The target is the ribonuclease P protein component from an unclassified Spiroplasma: MQKKFRLKKNYDFQRIINGKQKIHNNSFVIYYANNSLDHCRFGISVSKKNANAVNRNRIRRQIRSMLQKVWCLKNNNKDIIILVRAPYLKKEYSKNQNLLDILLKKIIK

The starting antibody Fv, numbered sequentially along VH and along VL, is: VH: EVQLVESGGGLVQPGRSLKLSCLASGSNFKELTMKWIRQAPGKGLEWVASIYDGGSETYYADTVKGRFTISRDNARNTLYLQMTSLRSEDTALYYCAALRFSEDDPLSSFWGPGTVVTVSS VL: EIVLTQSPTTMAASPGEKVTLNCLASSSINFPTWYQQKSGASPKLWIYGASPLTSGVPNRFSGSGSGTSYSLAISSMEAEDVATYYCLHLSAGARYTFGAGTKLELK

Predicted starting complex, target first:
Amino acid sequence: MQKKFRLKKNYDFQRIINGKQKIHNNSFVIYYANNSLDHCRFGISVSKKNANAVNRNRIRRQIRSMLQKVWCLKNNNKDIIILVRAPYLKKEYSKNQNLLDILLKKIIK
Amino acid sequence: EVQLVESGGGLVQPGRSLKLSCLASGSNFKELTMKWIRQAPGKGLEWVASIYDGGSETYYADTVKGRFTISRDNARNTLYLQMTSLRSEDTALYYCAALRFSEDDPLSSFWGPGTVVTVSS
Amino acid sequence: EIVLTQSPTTMAASPGEKVTLNCLASSSINFPTWYQQKSGASPKLWIYGASPLTSGVPNRFSGSGSGTSYSLAISSMEAEDVATYYCLHLSAGARYTFGAGTKLELK
């Protein structure tokens, strides 16, 4: 995922989580807000409490792969923070991909 | 990881000024959201001021607005609180705190031990 | 501005007892957070975003709630859990809004 599609500044994270827009399911909690760019940006966070460094890196790579079609869409001007919940670790990639896709379809149209 | 040490506290008379400093050690000070939080003796925590990463935006509690100025020097890894027109109700332990969102933890928080400010005639 | 009301103000619990501390917000909040502060020490981030625990927090702690009502629970009280617990809200502009705290004591 290219750098321009990544959320990196703390004030962006705080702006988004202080907004009123939050959805979740068994594997994910997602905070989102509109931005003034011509594309979406994504932040992915996996807690040290849930997984070791090897598994956290694997999970982030998996989620970036799931996001690949979404970050290319025109007219989608959302900043999106994805927090990974512990039950993610107990599911296959395809199940988590479906769970993420369901939430993203509600945010990005 | 990130360590914070406050200094500059002391005993001052009402109406006087004092400048607090907070030295950060460790990496990436310029990427941290920095805060001053105070605690009066035997009381709860009270947020005083915040400055975002990069120093572009500042915010103040209503109780200090117009009297206190938060600033940062990223080259020196130092956070400041310039306090003016001090009042007895500003007496507290002043904490320097940092907030970080990261890929490894959605929220991390780092606090110094605090520096005591006493405003008394 | 959002006001956070914590209850009870003080609570005592015996070792092994279940503890529940409450935080009521004057309007809905999205990212409620809890800090633990032991006597003579700086506060520590304990729970963020209603329920996730900070690394190093024992699993006997849990967080729950939504909208305006949030709780911190300890499934089995231990002596090391003696502390004051603050709920807080991260407001726009990186502001913290703290509740007054609940002092948890050993009975």
């Amino acid at each position: 995922m290219q750098k321009k599609f990544r959320l990196k500044k703390n004030y962006d994270f705080q702006r988004i989580i202080n907004g009123k827009q939050k959805i979740h399911n068994n594997s994910f909690v997602i905070y989102y807000a509109n931005n003034s760019l011509d594309h979406c940006r994504f932040g992915i966070s996996v807690s040290k409490k849930n997984a070791n460094a090897v598994n956290r890196n694997r999970i982030r790579r998996q989620i970036r792969s799931m996001l690949q079609k979404v970050w290319c869409l025109k007219n989608n001007n959302k900043d999106i923070i994805i927090l990974v919940r512990a039950p993610y670790l107990k599911k296959e990639y395809s199940k988590n991909q479906n769970l993420l896709d369901i939430l993203l379809k509600k945010i990005i149209k | 990881e990130v360590q914070l040490v406050e200094s500059g506290g002391g005993l001052v008379q009402p109406g006087r000024s004092l400048k607090l400093s907070c030295l950060a050690s460790g990496s990436n000070f310029k990427e941290l959201t920095m805060k001053w939080i105070r605690q009066a003796p035997g009381k709860g925590l009270e947020w005083v001021a915040s400055i975002y990463d990069g120093g572009s935006e500042t915010y103040y509690a209503d109780t200090v607005k117009g009297r206190f100025t938060i600033s940062r020097d990223n080259a020196r890894n130092t956070l400041y609180l310039q306090m003016t027109s001090l009042r007895s109700e500003d007496t507290a332990l002043y904490y320097c705190a940092a907030l970080r969102f990261s890929e490894d933890d959605p929220l991390s928080s780092f606090w110094g031990p605090g520096t005591v400010v006493t405003v008394s005639s | 501005e959002i006001v956070l009301t914590q209850s009870p103000t003080t609570m005592a619990a015996s070792p092994g007892e279940k503890v529940t501390l409450n935080c009521l917000a004057s309007s809905s909040i999205n990212f409620p957070t809890w800090y633990q502060q032991k006597s003579g020490a700086s506060p520590k981030l304990w729970i963020y975003g209603a329920s996730p625990l900070t690394s190093g927090v024992p699993n006997r702690f849990s967080g729950s709630g939504s909208g305006t009502s949030y709780s911190l629970a300890i499934s089995s009280m231990e002596a090391e859990d003696v502390a004051t617990y603050y709920c807080l809200h991260l407001s726009a502009g990186a502001r913290y809004t703290f509740g007054a705290g609940t002092k948890l004591e050993l009975k």

All structures and binding effects here are model predictions, and experiments might show something different.

Is predicted binding impaired by VL S55D? Yes, so the starting design remains the current lead. VL Ser55 only grazes target Ser47, Lys48 and Lys49, whereas the aspartate rests against Lys48. An acid beside a lysine looks attractive, but VH Asp53, Ser102 and Asp104 lose hydrogen bonds to the target, which may outweigh the gain.

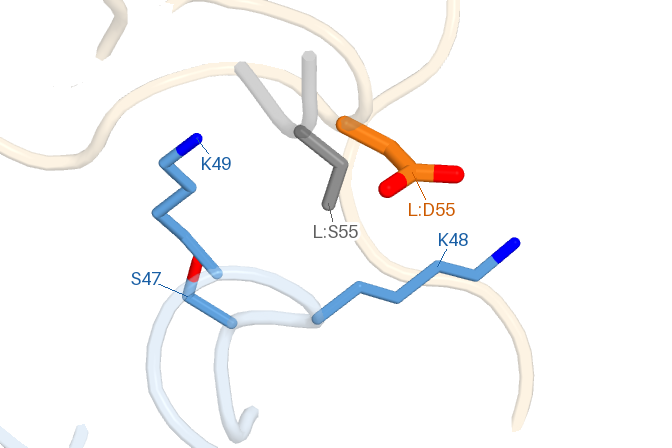
VL S55D beside target Ser47, Lys48 and Lys49, with the old side chain gray, the new one orange and target residues blue. Here and below, any dashes link polar atoms that lie close in one sampled model; a bond that most other predictions lack is treated as absent in the text.

Relative to the current lead, is the mutant with VH F101I and P106L plus VL L53S and A92P a tighter or a looser binder? Looser, by prediction. VH Ile101 keeps target Phe13 but gives up Gln14 and Ile17. VH Leu106 reaches target Phe13 while leaving Leu83, and VL Ser53 lets go of target Lys49. Lost packing is a plausible cause, though no single edit can be blamed.

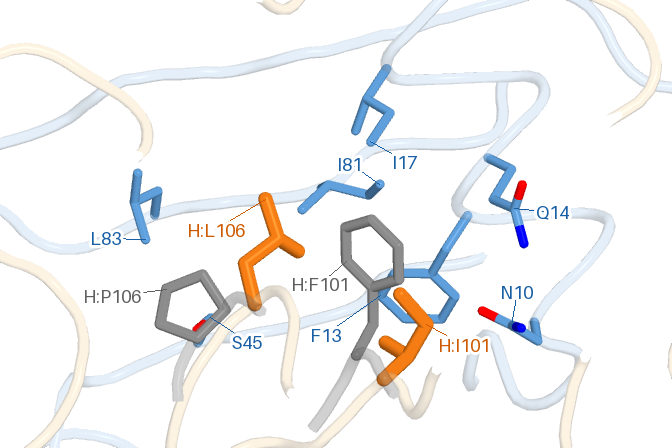
VH F101I and P106L among target Phe13, Gln14, Ile17, Ser45 and Leu83.

How would you characterise the effect of VL L90F? Neutral: modelled binding is about the same, and the edit is left behind. Both side chains merely brush target Asn18, so the ring seems to find nothing to grip. A new salt bridge from VH Glu1 to target Lys48 brings no evident benefit.

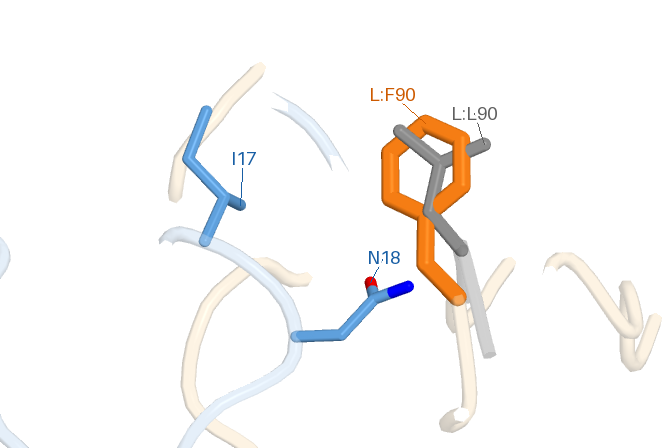
VL L90F near target Ile17 and Asn18.

Can the VH F101L mutant out-bind the current lead? No, it is predicted to fall far short. VH Phe101, in CDR-H3, lies against Phe13, Gln14 and Ile17 on a target helix. With leucine, the antibody cannot be placed reliably on the target. Hydrophobicity alone seems insufficient, and the broad, flat ring probably matters.

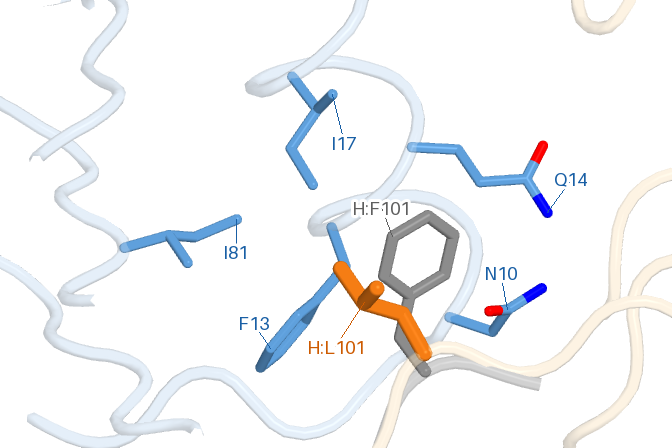
VH F101L with target Asn10, Phe13, Gln14, Ile17 and Ile81.

What happens to binding with VH L99I and S109T plus VL S91G and A92P? It is predicted to go up, and this mutant becomes the current lead. VH residue 99 trades packing against target Gln14 for a backbone hydrogen bond to Asn10. VL Gly91 keeps the backbone bond to target Asn18, which VL Pro92 only skims, and VH residue 109 still has no lasting contact. The new bond or a change in loop flexibility may help, but the edits cannot be separated.

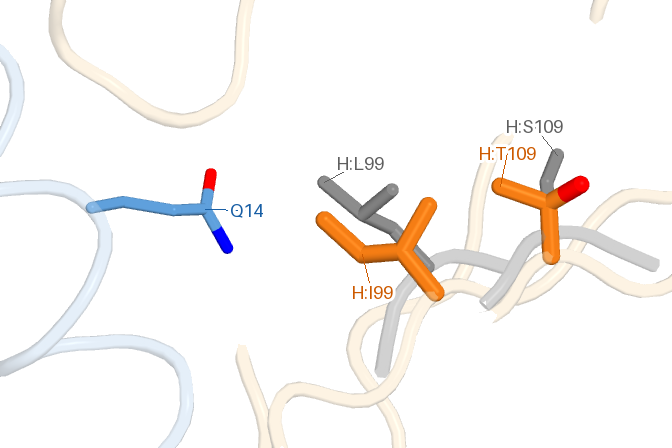
VH L99I and S109T, shown with target Gln14.

Is modelled binding impaired by VH D53G? Yes, it is. VH Asp53 nestles against target Asn10 and hydrogen-bonds to the backbone of Asn10 and Tyr11. Glycine has no side chain to do this, so CDR-H2 probably loses an anchor. The salt bridge from VH Glu103 to target Arg60 also disappears.

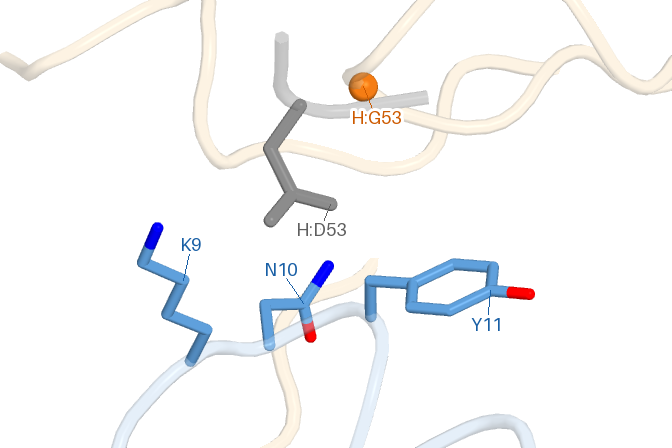
VH D53G beside target Lys9, Asn10 and Tyr11.

Does VH T33V make a tighter or a looser binder than the current lead? Looser, as computed. Valine has nearly threonine's shape but lacks the hydroxyl that bonds to target Gln14. Contacts from VH Asp53 and Ile99 to target Asn10 also fade, suggesting that these polar interactions support one another.

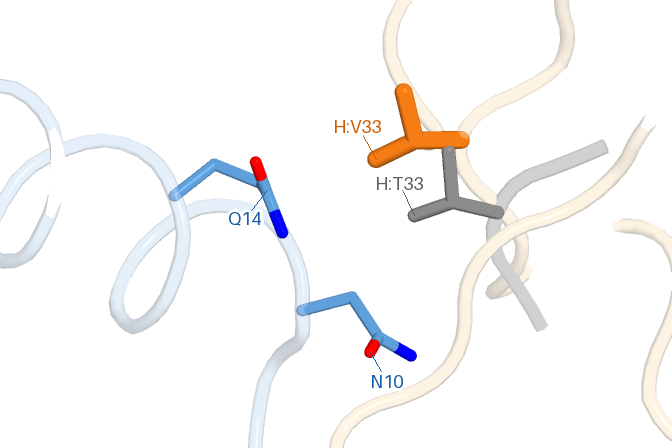
VH T33V next to target Asn10 and Gln14.

What is the effect of VH D104I on binding? Very unfavourable: predicted binding suffers badly. VH Asp104 forms salt bridges with target Arg56 and Arg60 and lies against Lys48, whereas the mutant has no dependable bound arrangement. A greasy, uncharged side chain is presumably a poor partner for so basic a patch.

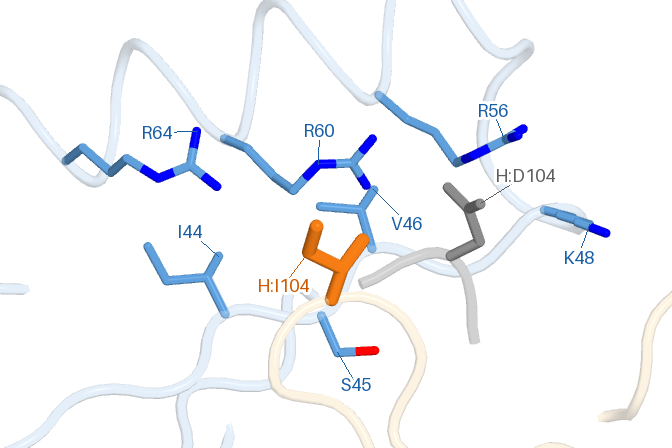
VH D104I, laid onto the current lead's pose, near target Lys48, Arg56 and Arg60.

Can a mutant carrying VL N30D, F31M, G49I and L53D out-bind the current lead? No, its computed binding falls far short. VL Asn30 and Phe31 engage target Ile17 and Tyr31, and their replacements lose that hold, while VL Asp53 barely reaches target Lys49. VL Ile49 does meet target Val29 and Tyr31, but the antibody shifts, and VH loses contacts with target Asn10. The blame cannot be assigned to one edit.

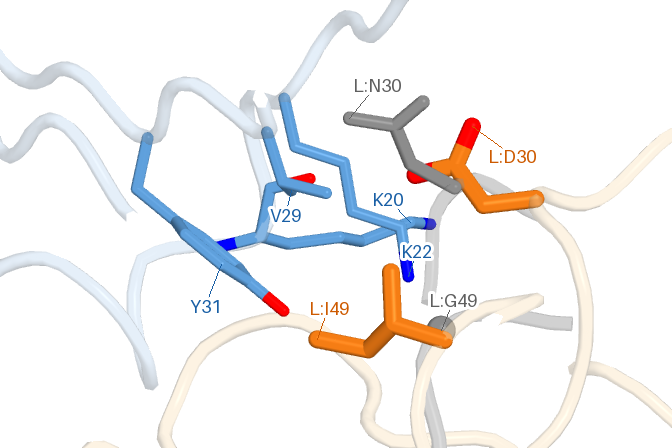
VL N30D and G49I near target Lys20, Lys22, Val29 and Tyr31, with the old binder laid onto the new pose.

What happens to binding in the VL P52F mutant? It is expected to rise, and the edit joins the current lead. VL Pro52, in CDR-L2, makes no stable contact, but phenylalanine reaches target Val29, Leu83 and Arg85. The ring probably helps by covering unused hydrophobic surface on the target's strands. VH Pro106 also settles against target Ser45.

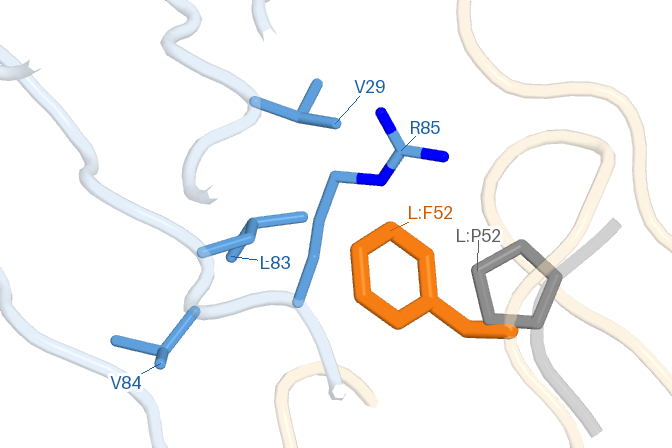
VL P52F with target Val29, Leu83, Val84 and Arg85.

Is predicted binding impaired by VH Y52W and S102G together with VL N30Y and F31P? Yes, severely. In the current lead, VH Tyr52 leans on target Tyr11, VH Ser102 bonds through its backbone to target Ser45, and the VL pair holds target Ile17, Lys20 and Tyr31. The mutant yields no trustworthy complex, so its contacts cannot tell us which change hurts.

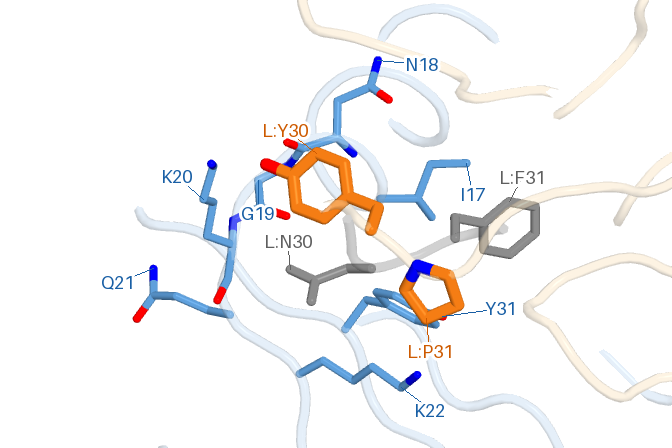
VL N30Y and F31P, laid onto the current lead's pose, near target Ile17, Lys20 and Tyr31.

Is the mutant with VH E57Y, E103D, D104L and D105R tighter or looser than the current lead? Far looser, the model predicts, with no reliable placement. VH Glu57 hardly meets the target, but VH Glu103 and Asp104 pair with its arginines, and VH Asp105 bonds to its Ser47 and Lys48. Shortening one acid, removing the next and reversing the charge of the third plausibly spoils the match to this positive surface.

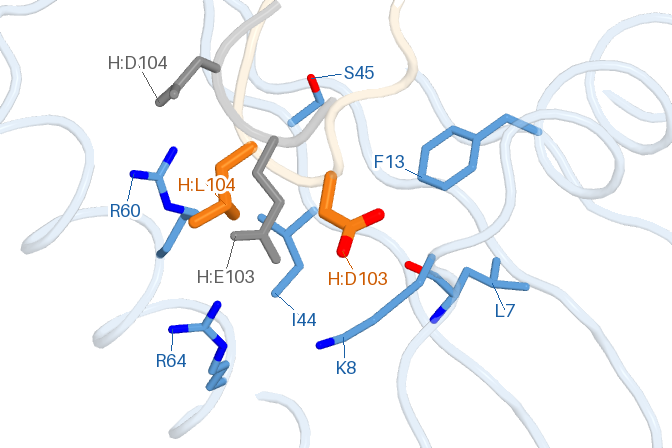
VH E103D and D104L, laid onto the current lead's pose, near target Ser45, Arg60 and Arg64.

How would you describe the effect of VH S102L? Neutral: computed binding is essentially unaltered, and serine stays. Leucine loses the backbone bond to target Ser45 and just brushes Lys8. Elsewhere, new packing against target Asn10 and Lys48 may offset several lost contacts.

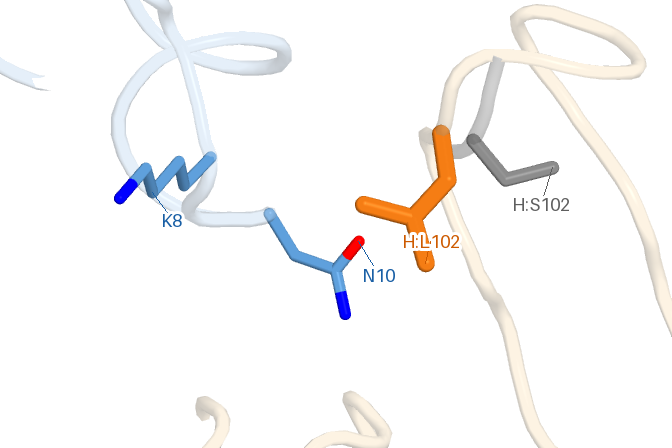
VH S102L near target Lys8 and Asn10.

Can the VH P106F mutant out-bind the current lead? Yes, it is predicted to, and the edit is carried forward. Proline touches target Ser45 and Leu83; phenylalanine keeps both and adds Phe13, Ile17 and Ile81. The ring appears to fill a hydrophobic space between helix and strands, repaying the hydrogen bonds lost from VH Thr33 to target Asn10 and from VH Asp104 to target Lys48.

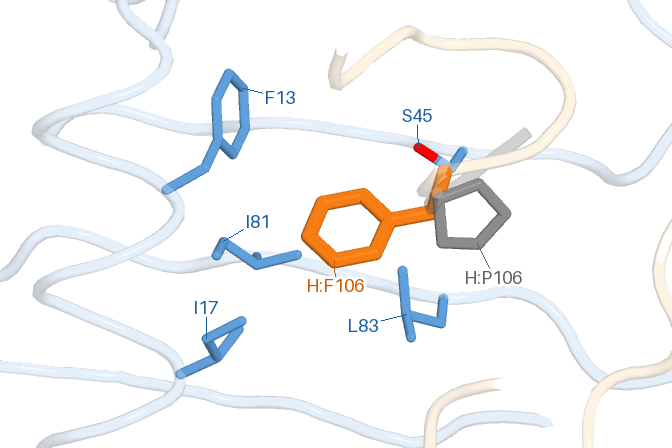
VH P106F among target Phe13, Ile17, Ser45, Ile81 and Leu83.

What happens to binding with VH D53E, R100Q and D104Y plus VL Y48F? It is predicted to go down. VH Tyr104 forfeits the salt bridges to target Arg56 and Arg60, and VH Glu53 bonds to the backbone of target Tyr11 but no longer that of Asn10. The other edited positions have little contact before or after. The missing charge is a reasonable suspect, given VH D104I, but is not isolated here.

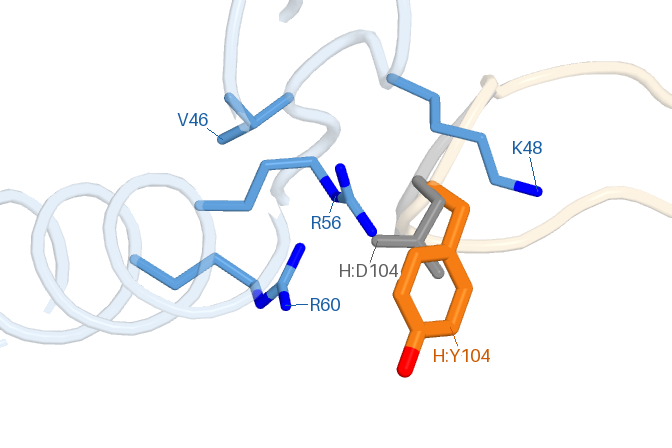
VH D104Y beside target Val46, Lys48, Arg56 and Arg60.

Is computed binding impaired by VH E103I? Yes, it weakens. Isoleucine preserves the backbone bonds to target Val46 and Arg60 and still lies against Arg60, but the salt bridges to Arg60 and Arg64 vanish. With so much else intact, the negative charge is probably what is missed.

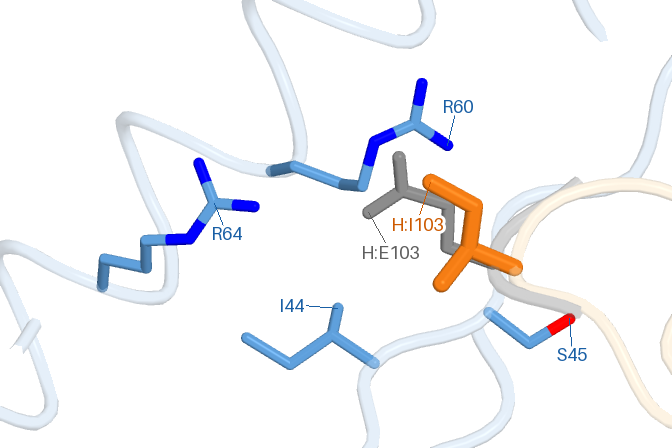
VH E103I with target Ile44, Ser45, Arg60 and Arg64.

Do VH Y52F and D53S with VL N30H and G49P give a tighter or a looser binder? Much looser, by prediction. VH Phe52 retains tyrosine's packing, and VL residue 49 still only grazes target Tyr31. However, VH Ser53 loses its hold on target Asn10 and Tyr11, VL His30 loses the backbone bond to target Tyr31, and VH Glu31 and Ile99 stop bonding to target Asn10. This echoes VH D53G, although any of the edits could contribute.

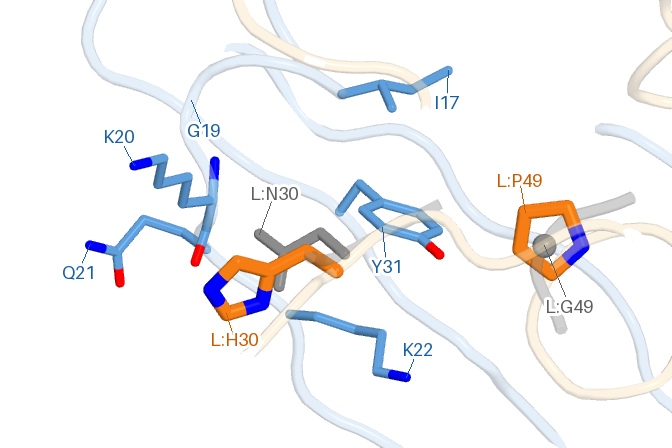
VL N30H and G49P near target Lys20, Lys22 and Tyr31.

The best design overall carries VH L99I, P106F and S109T with VL P52F, S91G and A92P, and is predicted to bind far better than the start: VH: EVQLVESGGGLVQPGRSLKLSCLASGSNFKELTMKWIRQAPGKGLEWVASIYDGGSETYYADTVKGRFTISRDNARNTLYLQMTSLRSEDTALYYCAAIRFSEDDFLSTFWGPGTVVTVSS VL: EIVLTQSPTTMAASPGEKVTLNCLASSSINFPTWYQQKSGASPKLWIYGASFLTSGVPNRFSGSGSGTSYSLAISSMEAEDVATYYCLHLGPGARYTFGAGTKLELK

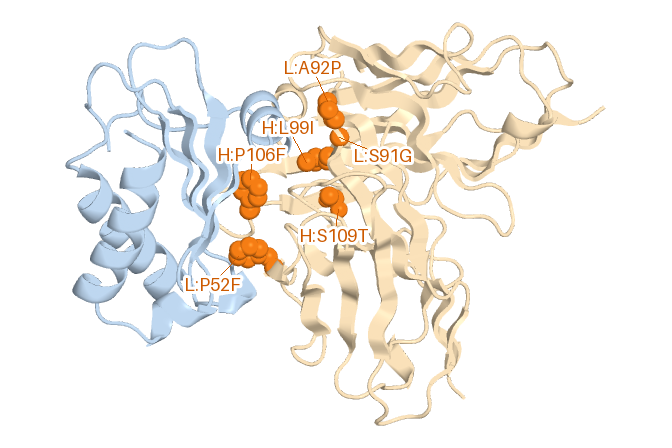
The final complex, with the target pale blue, the binder pale orange and side chains that differ from the start as orange spheres.

So what does this target want from a binder? The predictions favor aromatic rings on its hydrophobic surface: VH Phe101 against the helix bearing target Phe13 and Ile17, VH Phe106 between that helix and the strands, and VL Phe52 over target Val29 and Leu83. They favor acids at VH 103 and 104, facing target Arg56, Arg60 and Arg64. They also favor short hydrogen-bonding side chains, VH Asp53 and Thr33, around target Asn10, Tyr11 and Gln14.

On the same predicted evidence, avoid making those acids hydrophobic, stripping out those polar groups or replacing the ring at VH 101 with an aliphatic chain. VH Asp105 and VL Asn30, Phe31 and Leu53 look worth keeping too, though they change only alongside other edits. Extra bulk earns nothing where it merely brushes the target, as at VL 90 and VH 102, and appears to pay where there is hydrophobic surface to cover.